This site poses a problem of mixed chemistry: oily side chains lie among charged groups and exposed backbone, and covering a polar group costs energy unless it finds a new partner. The target is a bacterial thioesterase superfamily protein, and the binder is a helical minibinder of 94 residues. Every structure and binding verdict here comes from computation, not experiment.

Target sequence: MCYTMFNSLPGMPNRIFLVCNPALKVRQRFNRTGKFIRGALAVDDEHLEWIKNYFKEICQDPNYDNFLGIEMIDIKEGTVAFKLAVSNRHCNIYGTVHGGILASISDIAMGATCLTLGKSIVTIDLNISYIRNSPKGSMLTAVGQLISSGNSIIRTEGKVFDEQQRLLVVSHASYFITGNFLKNDHS

Starting binder: SLSDEEDREILRKFRRKLRELKKSGVPEEEAQKQVMQIRTEFLSDVFENKNMEDLLQNEKALEEHLKSKGITMEEFKEFMSLLQELVQQIMSSN

Folding the sequences together gives this model.
Amino acid sequence: MCYTMFNSLPGMPNRIFLVCNPALKVRQRFNRTGKFIRGALAVDDEHLEWIKNYFKEICQDPNYDNFLGIEMIDIKEGTVAFKLAVSNRHCNIYGTVHGGILASISDIAMGATCLTLGKSIVTIDLNISYIRNSPKGSMLTAVGQLISSGNSIIRTEGKVFDEQQRLLVVSHASYFITGNFLKNDHS
Amino acid sequence: SLSDEEDREILRKFRRKLRELKKSGVPEEEAQKQVMQIRTEFLSDVFENKNMEDLLQNEKALEEHLKSKGITMEEFKEFMSLLQELVQQIMSSN
Repeated sequence: MCYTMFNSLPGMPNRIFLVCNPALKVRQRFNRTGKFIRGALAVDDEHLEWIKNYFKEICQDPNYDNFLGIEMIDIKEGTVAFKLAVSNRHCNIYGTVHGGILASISDIAMGATCLTLGKSIVTIDLNISYIRNSPKGSMLTAVGQLISSGNSIIRTEGKVFDEQQRLLVVSHASYFITGNFLKNDHS
Repeated sequence: SLSDEEDREILRKFRRKLRELKKSGVPEEEAQKQVMQIRTEFLSDVFENKNMEDLLQNEKALEEHLKSKGITMEEFKEFMSLLQELVQQIMSSN
């Protein structure tokens, strides 16, 4: 599965990228009117609701190729949260959450954070620090948080917690802005 | 000039590598591996011994560095987007 390709590379500036992230699948369909479209309204409640529905359609559909079963539980401009109920398909042979799953949900949360800014993106770099693992049956929360947004680059932080609020993963990602993320272009 | 830079520069090298990969007809799993290797080599050639994360935190510094390699910010974005699209297409072809 594409999520298994994210693991660490030798001390090079490159990282494995999760190409199955739904935030990366948003088509960059943009003309000059789209540049204006919702420049002032790019981040309103309707846009955030549309993002929520987009992830619900993709992440909760068992027929989606990279179905994880994550559910978005909170969304604001610059931050999103997802939950995941850990089952056997998420675990390694030791009965704990596979590192790839932890990385994938963190990456998805960070990518979705970029969409809350009205931007479509491509991943430049993704760094993951594994702090703690969690067993089958755990409820995980993945949180994406904006660090900075410039003209061309968005940087985010991702964190994954268990239900006792213990930190499992801290991650950082950098993205190129490839265009606007518009609900009209997606529908 | 842009013509000389493209003829001798990093982008021309890696666009050619991608064309050869597309022509090769290798199995999906091997193709994905080779795209990721091309990405690794491309970023290594672009950043050399510089800390990529430091440059990514400062867009002005990044743009200046890319220009020193004969690459505009837009060309860098376009190539990174192309790589991402190729991997997504490979994964979708089932």

Each trial alters the running best, and its substitutions are carried forward only if predicted binding improves. Residues marked "target" belong to the target; all others are the binder's.

## Trial 1: position 62

Assume Leu62Gln is introduced in helix 4, where the leucine grazes target Ile153 and Phe176. Is binding predicted to drop?

Prediction: Yes, sharply, and no reliable pose emerges. So light a contact hardly explains this; the leucine may also support the binder's own fold.

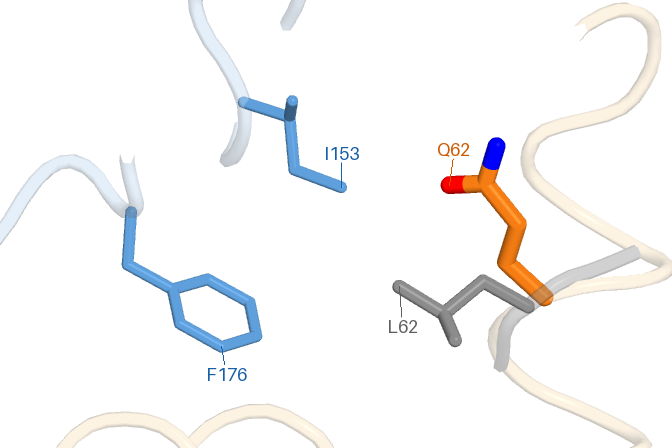
Leu62Gln laid onto the earlier pose near target Ile153 and Phe176, with the old side chain gray, the new one orange and target residues blue. Only one of the repeated predictions is pictured each time, with dashes for its possible hydrogen bonds; the discussion ignores those that don't recur across predictions.

## Trial 2: positions 40, 43 and 52

Thr40 and Leu43 in helix 2 brush target Leu9 and Ile124, respectively, while Met52 in helix 3 rests on target Asp125. Would Thr40Val + Leu43Ile + Met52Leu tighten or loosen the modelled grip?

Prediction: Loosen it, leaving the pose uncertain. Each substitution changes side-chain shape and may disturb packing, but none can be singled out.

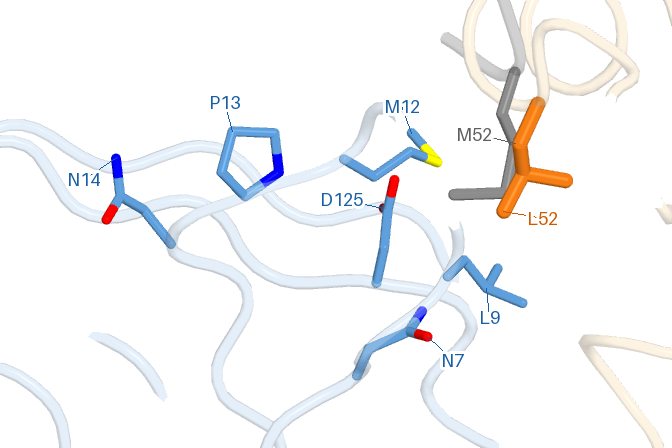
Met52Leu with target Met12, Asn14 and Asp125.

## Trial 3: position 62

Can Leu62Arg, replacing the leucine at the edge of target Ile153 and Phe176, be regarded as beneficial?

Prediction: No, it is highly detrimental, with no dependable pose. Together with the glutamine result, this suggests that the position needs a nonpolar side chain.

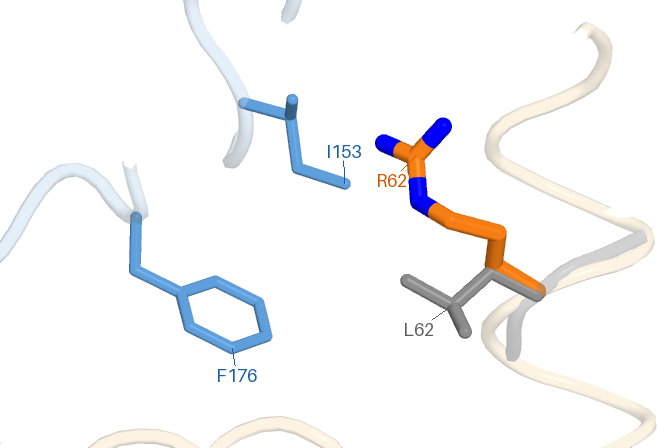
Leu62Arg laid onto the earlier pose near target Ile153 and Phe176.

## Trial 4: positions 59, 62 and 88

Consider Glu59Gln + Leu62Tyr + Gln88Tyr. Glu59 in helix 4 hydrogen-bonds to the backbone of target Asn151, Ser152 and Ile153, Leu62 skims target Ile153 and Phe176, and Gln88 in helix 5 bonds to the backbone of target Val19. Is binding raised, lowered or preserved?

Prediction: Greatly lowered, and the pose is unresolved. An amide may replace the carboxylate poorly against backbone NH groups, though either tyrosine could also be responsible.

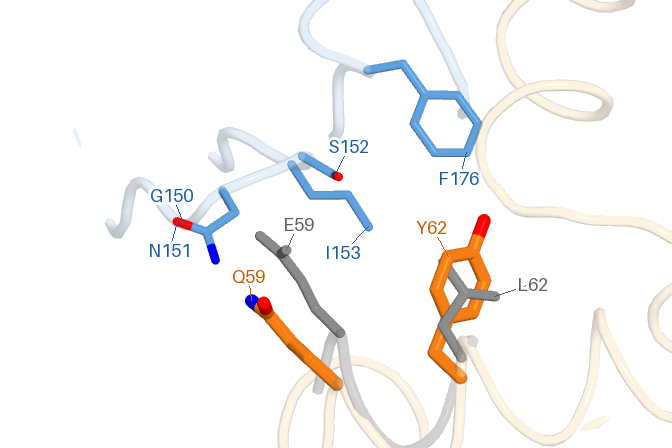
Glu59Gln + Leu62Tyr laid onto the earlier pose near target Asn151, Ser152, Ile153 and Phe176.

## Trial 5: positions 52, 59 and 84

Met52 lies against target Asp125, Glu59 holds the target's Gly150–Ile153 stretch, and Gln84 in helix 5 bonds to the backbone of target Leu24 and Thr123. Does Met52Ile + Glu59Ile + Gln84Lys bring stronger predicted binding than the running best?

Prediction: No, binding weakens severely, with no trustworthy pose. Ile59 cannot accept hydrogen bonds and Lys84 brings charge near oily residues; either could contribute.

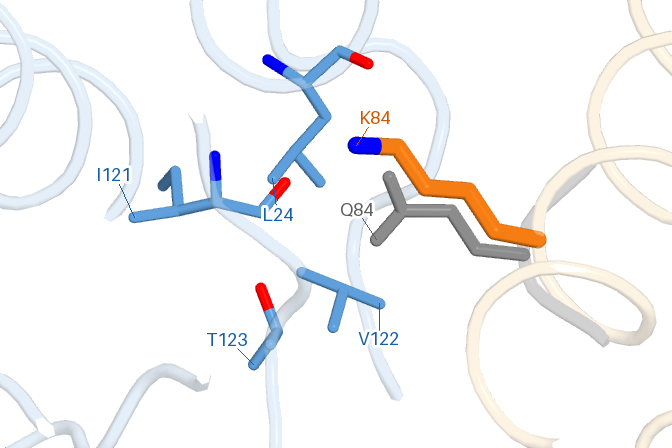
Gln84Lys laid onto the earlier pose near target Leu24, Val122 and Thr123.

## Trial 6: positions 53, 76 and 84

Glu53 in helix 3 grazes target Arg15, Phe76 in helix 5 sits against target Phe176, and Gln84 bonds to target Leu24 and Thr123. Would Glu53Pro + Phe76Tyr + Gln84Asn hurt the modelled grip?

Prediction: Yes, badly, and no convincing pose forms. Proline may distort the helix, the added hydroxyl may lack a partner, or asparagine may fall short.

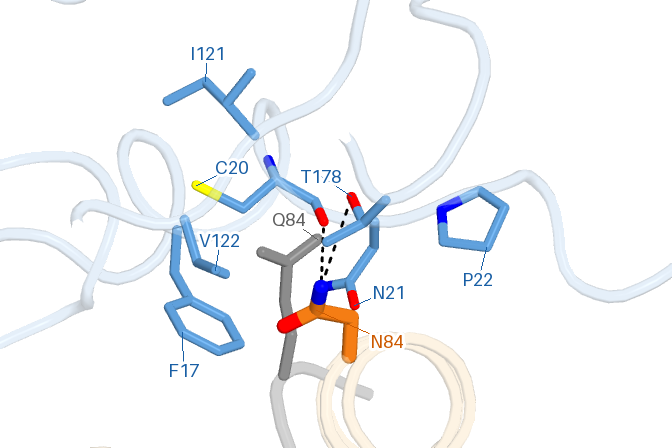
Gln84Asn with target Phe17, Asn21 and Val122.

## Trial 7: position 52

Assume Met52Trp replaces the methionine lying on target Asp125. Is binding predicted to drop?

Prediction: Yes, steeply, with the binder's placement left in doubt. A broad, rigid ring probably cannot fit where a slender, flexible chain does.

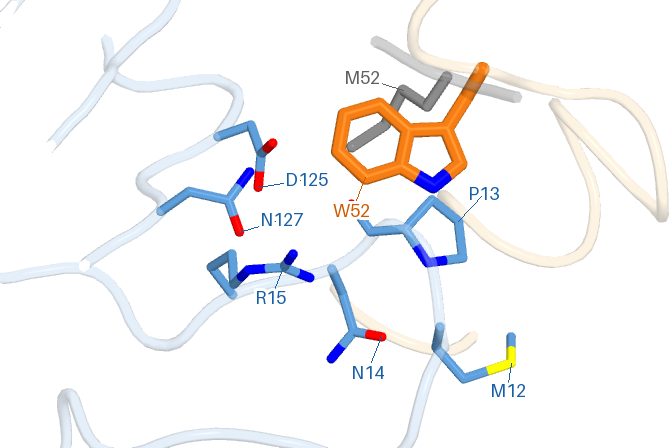
Met52Trp laid onto the earlier pose near target Asn14, Asp125 and Asn127.

## Trial 8: positions 39, 80 and 91

Arg39 in helix 2 leans on target Phe17 and bonds to the backbone of target Ile124. In helix 5, Met80 covers target Val122 and Met91 brushes target Val19. Would Arg39Lys + Met80Glu + Met91Val tighten or loosen the modelled grip?

Prediction: Loosen it greatly, leaving no reliable pose. A carboxylate against oily target Val122 is a plausible cause, although it is not tested alone.

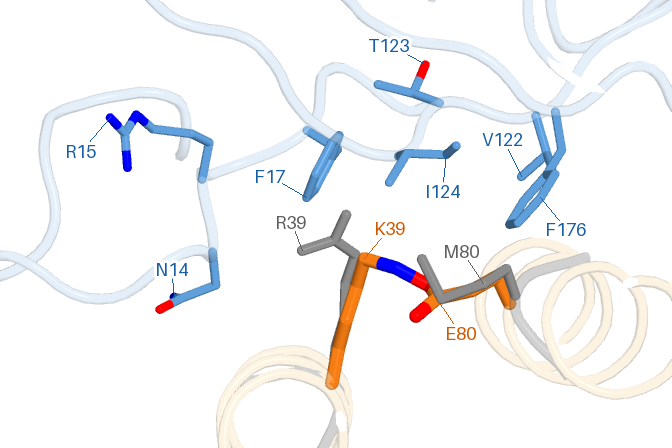
Arg39Lys + Met80Glu laid onto the earlier pose near target Phe17, Val122 and Ile124.

## Trial 9: position 81

Ser81 in helix 5 makes only glancing contact with target Val122 and Thr178. Can Ser81Val be regarded as beneficial?

Prediction: Yes, it is beneficial, and the variant becomes the running best. The pose shifts and Val81 nestles against target Phe30 and Val122, which probably favor methyl groups over a hydroxyl.

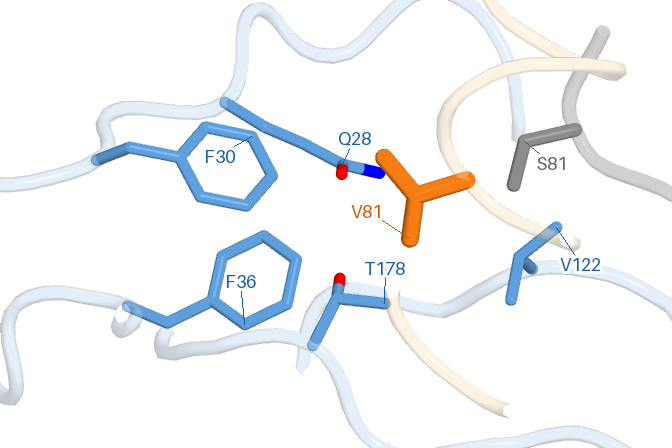
Ser81Val with target Phe30, Val122 and Thr178.

## Trial 10: positions 74, 77 and 87

Consider Glu74Asn + Lys77Leu + Val87Lys in helix 5. Lys77 lies along target Phe176 and bonds to the backbone of target Ile177; the other two currently lack steady contacts. Is binding raised, lowered or preserved?

Prediction: Lowered by a wide margin, without a settled pose. Leucine cannot supply lysine's hydrogen bond, which may account for part of the loss.

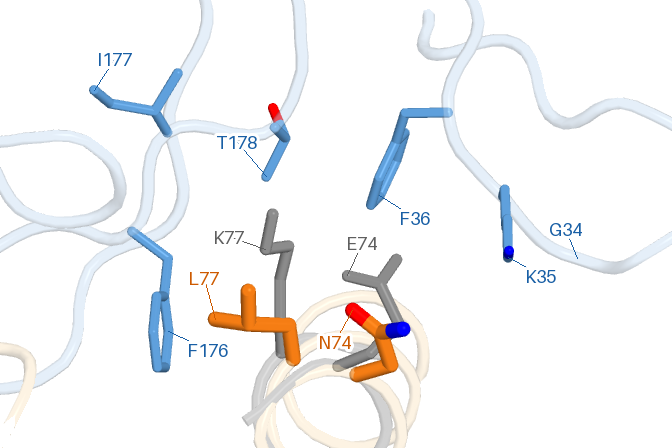
Glu74Asn + Lys77Leu laid onto the earlier pose near target Phe176, Ile177 and Thr178.

## Trial 11: positions 44, 59 and 81

Ser44 in helix 2 has no lasting contact, Glu59 bonds to the backbone of target Asn151–Ile153, and Val81 meets target Phe30 and Val122. Does Ser44Asn + Glu59Asp + Val81Lys bring stronger predicted binding?

Prediction: No, binding is much weaker and the pose uncertain. Aspartate keeps the charge but may lack the reach, while lysine puts charge on a greasy patch.

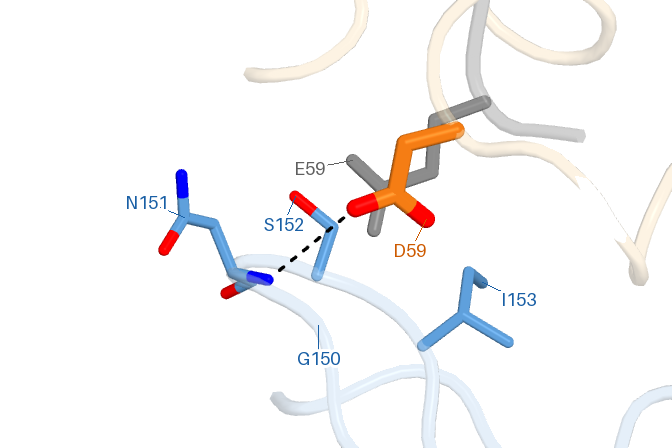
Glu59Asp with target Gly150, Asn151, Ser152 and Ile153.

## Trial 12: position 84

In the running best, Gln84 rests against target Val122. Would Gln84Met hurt the modelled grip?

Prediction: Yes, binding weakens. Met84 still meets target Val122, but the pose moves: Lys77 gains contact with target Thr178, and Arg39 loses its bond to the backbone of target Thr123. The amide may help position the binder.

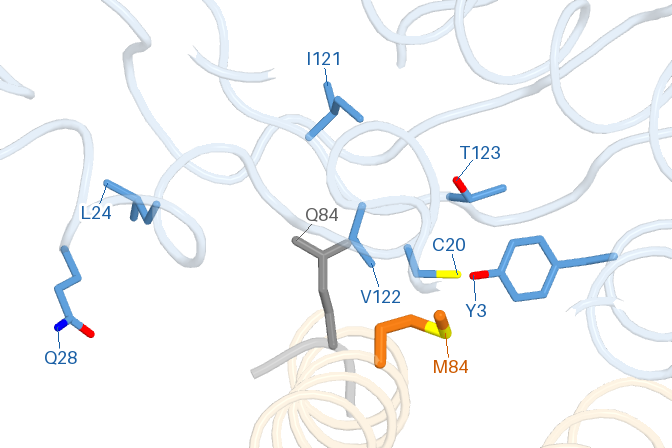
Gln84Met with target Leu24, Val122 and Thr123.

## Trial 13: positions 36, 39 and 80

Assume Met36Gln + Arg39Lys + Met80Phe is introduced. Met36 in helix 2 now has no steady partner, Arg39 bonds to the backbone of target Thr123 and Ile124, and Met80 touches target Phe176. Is binding predicted to drop?

Prediction: No, it rises, making this the running best. In a shifted pose, Gln36 grazes target Phe6, Lys39 keeps the bond to target Ile124, and Phe80 covers target Val122 and Ile124. Leu56 leaves target Ser174, and Lys77 loses its bond to target Ile177. Burying the ring may outweigh these losses, though credit cannot be divided.

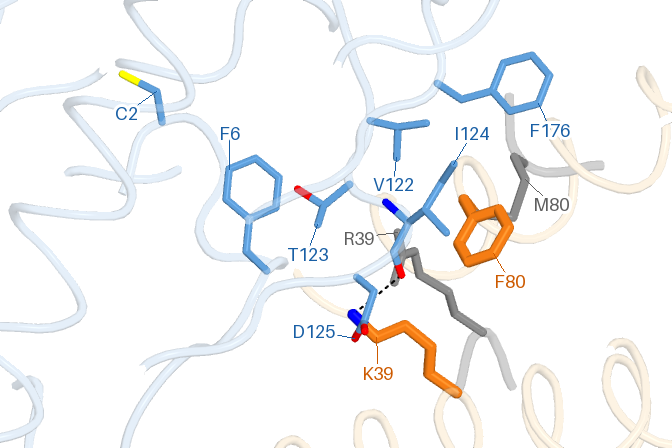
Arg39Lys + Met80Phe with target Val122, Thr123, Ile124 and Phe176.

## Trial 14: positions 32, 40 and 76

In helix 2, Gln32 skims target Arg15 and Thr40 has no stable contact; Phe76 lies on target Phe176. Would Gln32Met + Thr40Lys + Phe76Met tighten or loosen the modelled grip?

Prediction: Tighten it, and all three are carried forward. Met32 brushes target Ser8, Lys40 finds no steady partner, and Met76 stays on target Phe176. These contacts explain little. The gain may come from a pose shift that brings Val35 onto target Phe6, and Gln36 and Lys39 onto target Met5.

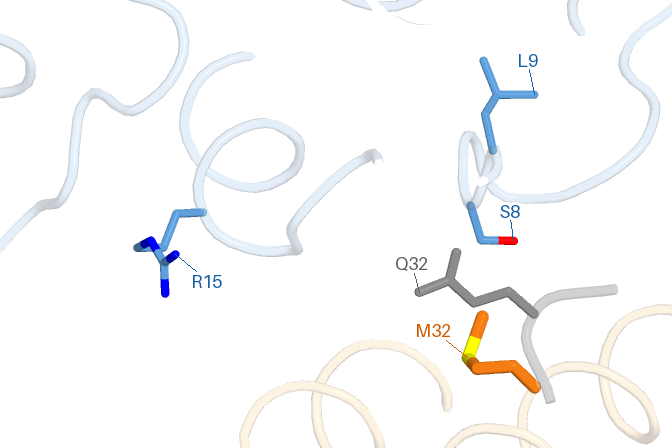
Gln32Met with target Ser8, Leu9 and Arg15.

## Trial 15: positions 5, 52 and 53

Glu5 in helix 1 has no steady contact, and Met52 rests on target Asp125. Glu53 bonds to target Asn127 but sits near the like charge of target Asp125. Can Glu5Asp + Met52Lys + Glu53Asp be regarded as beneficial?

Prediction: No, it is roughly neutral and is not kept. Lys52 forms a salt bridge with target Asp125, while Asp53 retains the repulsion without the hydrogen bond. As the pose shifts, Val81 gains target Gln28 and Phe30 and Gln88 bonds to target Leu24, but contacts with target Met5, Phe6 and Phe17 are lost. The changes seem to cancel.

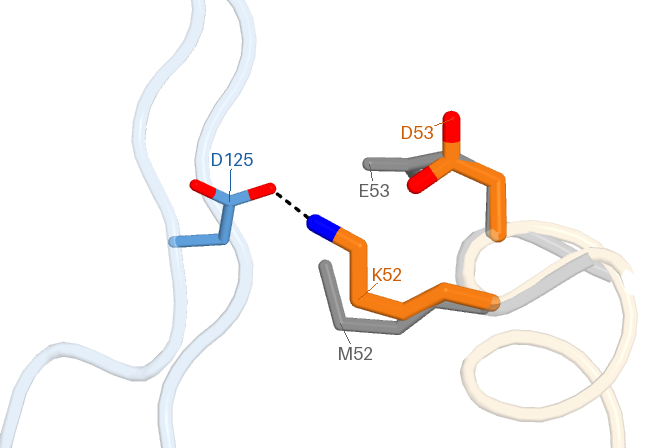
Met52Lys + Glu53Asp near target Asp125, with the old binder laid onto the new pose.

## Trial 16: positions 39, 52 and 59

Consider Lys39Ser + Met52Gly + Glu59Asp. Lys39 bonds to the backbone of target Thr4 and Ile124, Met52 contacts target Asp125, and Glu59 bonds to target Asn151–Ile153. Is binding raised, lowered or preserved?

Prediction: Lowered drastically, with no dependable pose. All three side chains shorten, probably leaving their partners out of reach.

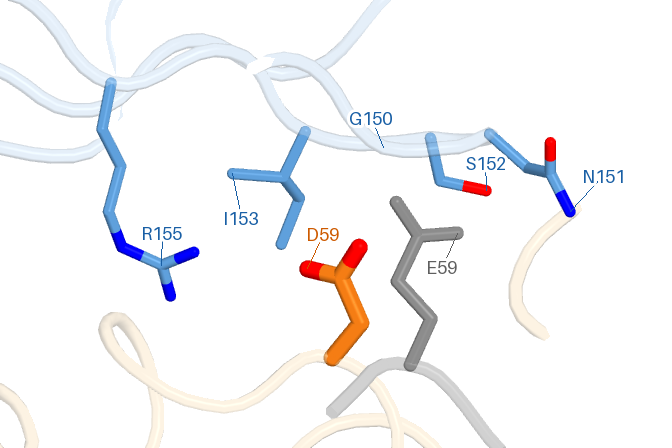
Glu59Asp with target Asn151, Ser152, Ile153 and Arg155.

## Trial 17: positions 59, 73 and 91

Glu59 holds the backbone of target Asn151–Ile153, Met73 in helix 5 touches target Ser152, and Met91 contacts target Asn14, including a backbone hydrogen bond. Does Glu59Lys + Met73Glu + Met91Phe bring stronger predicted binding?

Prediction: No, binding falls far and the pose is unresolved. Lysine cannot accept hydrogen bonds from backbone NH groups, a likely problem, though the other substitutions may matter too.

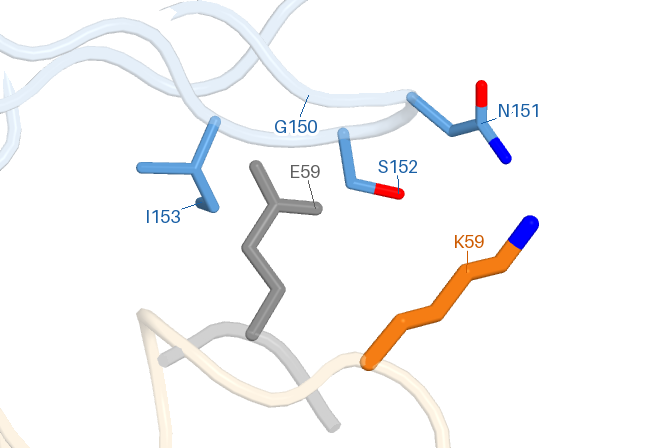
Glu59Lys with target Gly150, Asn151, Ser152 and Ile153.

## Trial 18: positions 73, 80 and 84

Met73 touches target Ser152, and Phe80 spans target Val122, Ile124 and Phe176. Gln84 lies against target Phe17, Leu24 and Val122 and bonds to target Asn21. Would Met73Leu + Phe80Ile + Gln84Leu hurt the modelled grip?

Prediction: Yes, severely, leaving no convincing pose. Ile80 may underfill the ring's space and Leu84 cannot form the amide's bond, so greasiness alone seems insufficient.

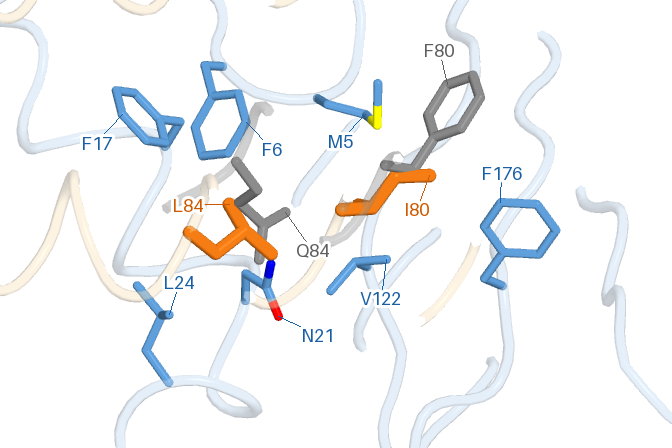
Phe80Ile + Gln84Leu with target Phe17, Asn21, Val122 and Phe176.

## What this target wants

The best design overall comes from trial 14 and carries Gln32Met + Met36Gln + Arg39Lys + Thr40Lys + Phe76Met + Met80Phe + Ser81Val. It is predicted to bind far better than the start, with a confidently modelled interface.

Final binder: SLSDEEDREILRKFRRKLRELKKSGVPEEEAMKQVQQIKKEFLSDVFENKNMEDLLQNEKALEEHLKSKGITMEEMKEFFVLLQELVQQIMSSN

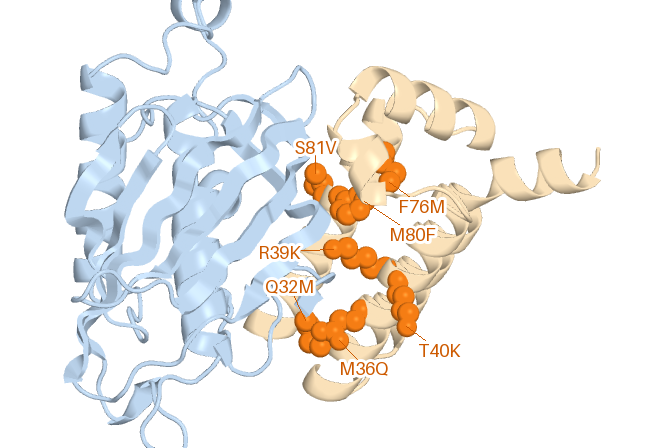
The final complex, with the target pale blue, the binder pale orange and side chains that differ from the start as orange spheres.

The predictions favor a nonpolar center: Phe80, Met76 and Leu56 over the patch formed by target Val122, Ile124 and Phe176, with Val35, Leu83 and Val87 on target Phe6. Valine at 81 helps on its own, although its contacts fade in the final pose.

Around this center, they favor long polar side chains. Glu59 bonds to the backbone of target Asn151–Ile153, Lys39 to that of target Thr4 and Ile124, and Lys77 to that of target Ile177, while Gln84 reaches target Asn21. Every variant replacing Glu59 fares much worse, though always alongside other substitutions. Position 52 appears to suit a flexible, unbranched chain such as methionine or lysine.

The clearest things to avoid, each predicted to weaken binding alone, are glutamine or arginine at 62, tryptophan at 52 and methionine at 84. Combined substitutions also argue, less firmly, against charge at 80 or 81 and against shortening the side chains that reach the target's backbone.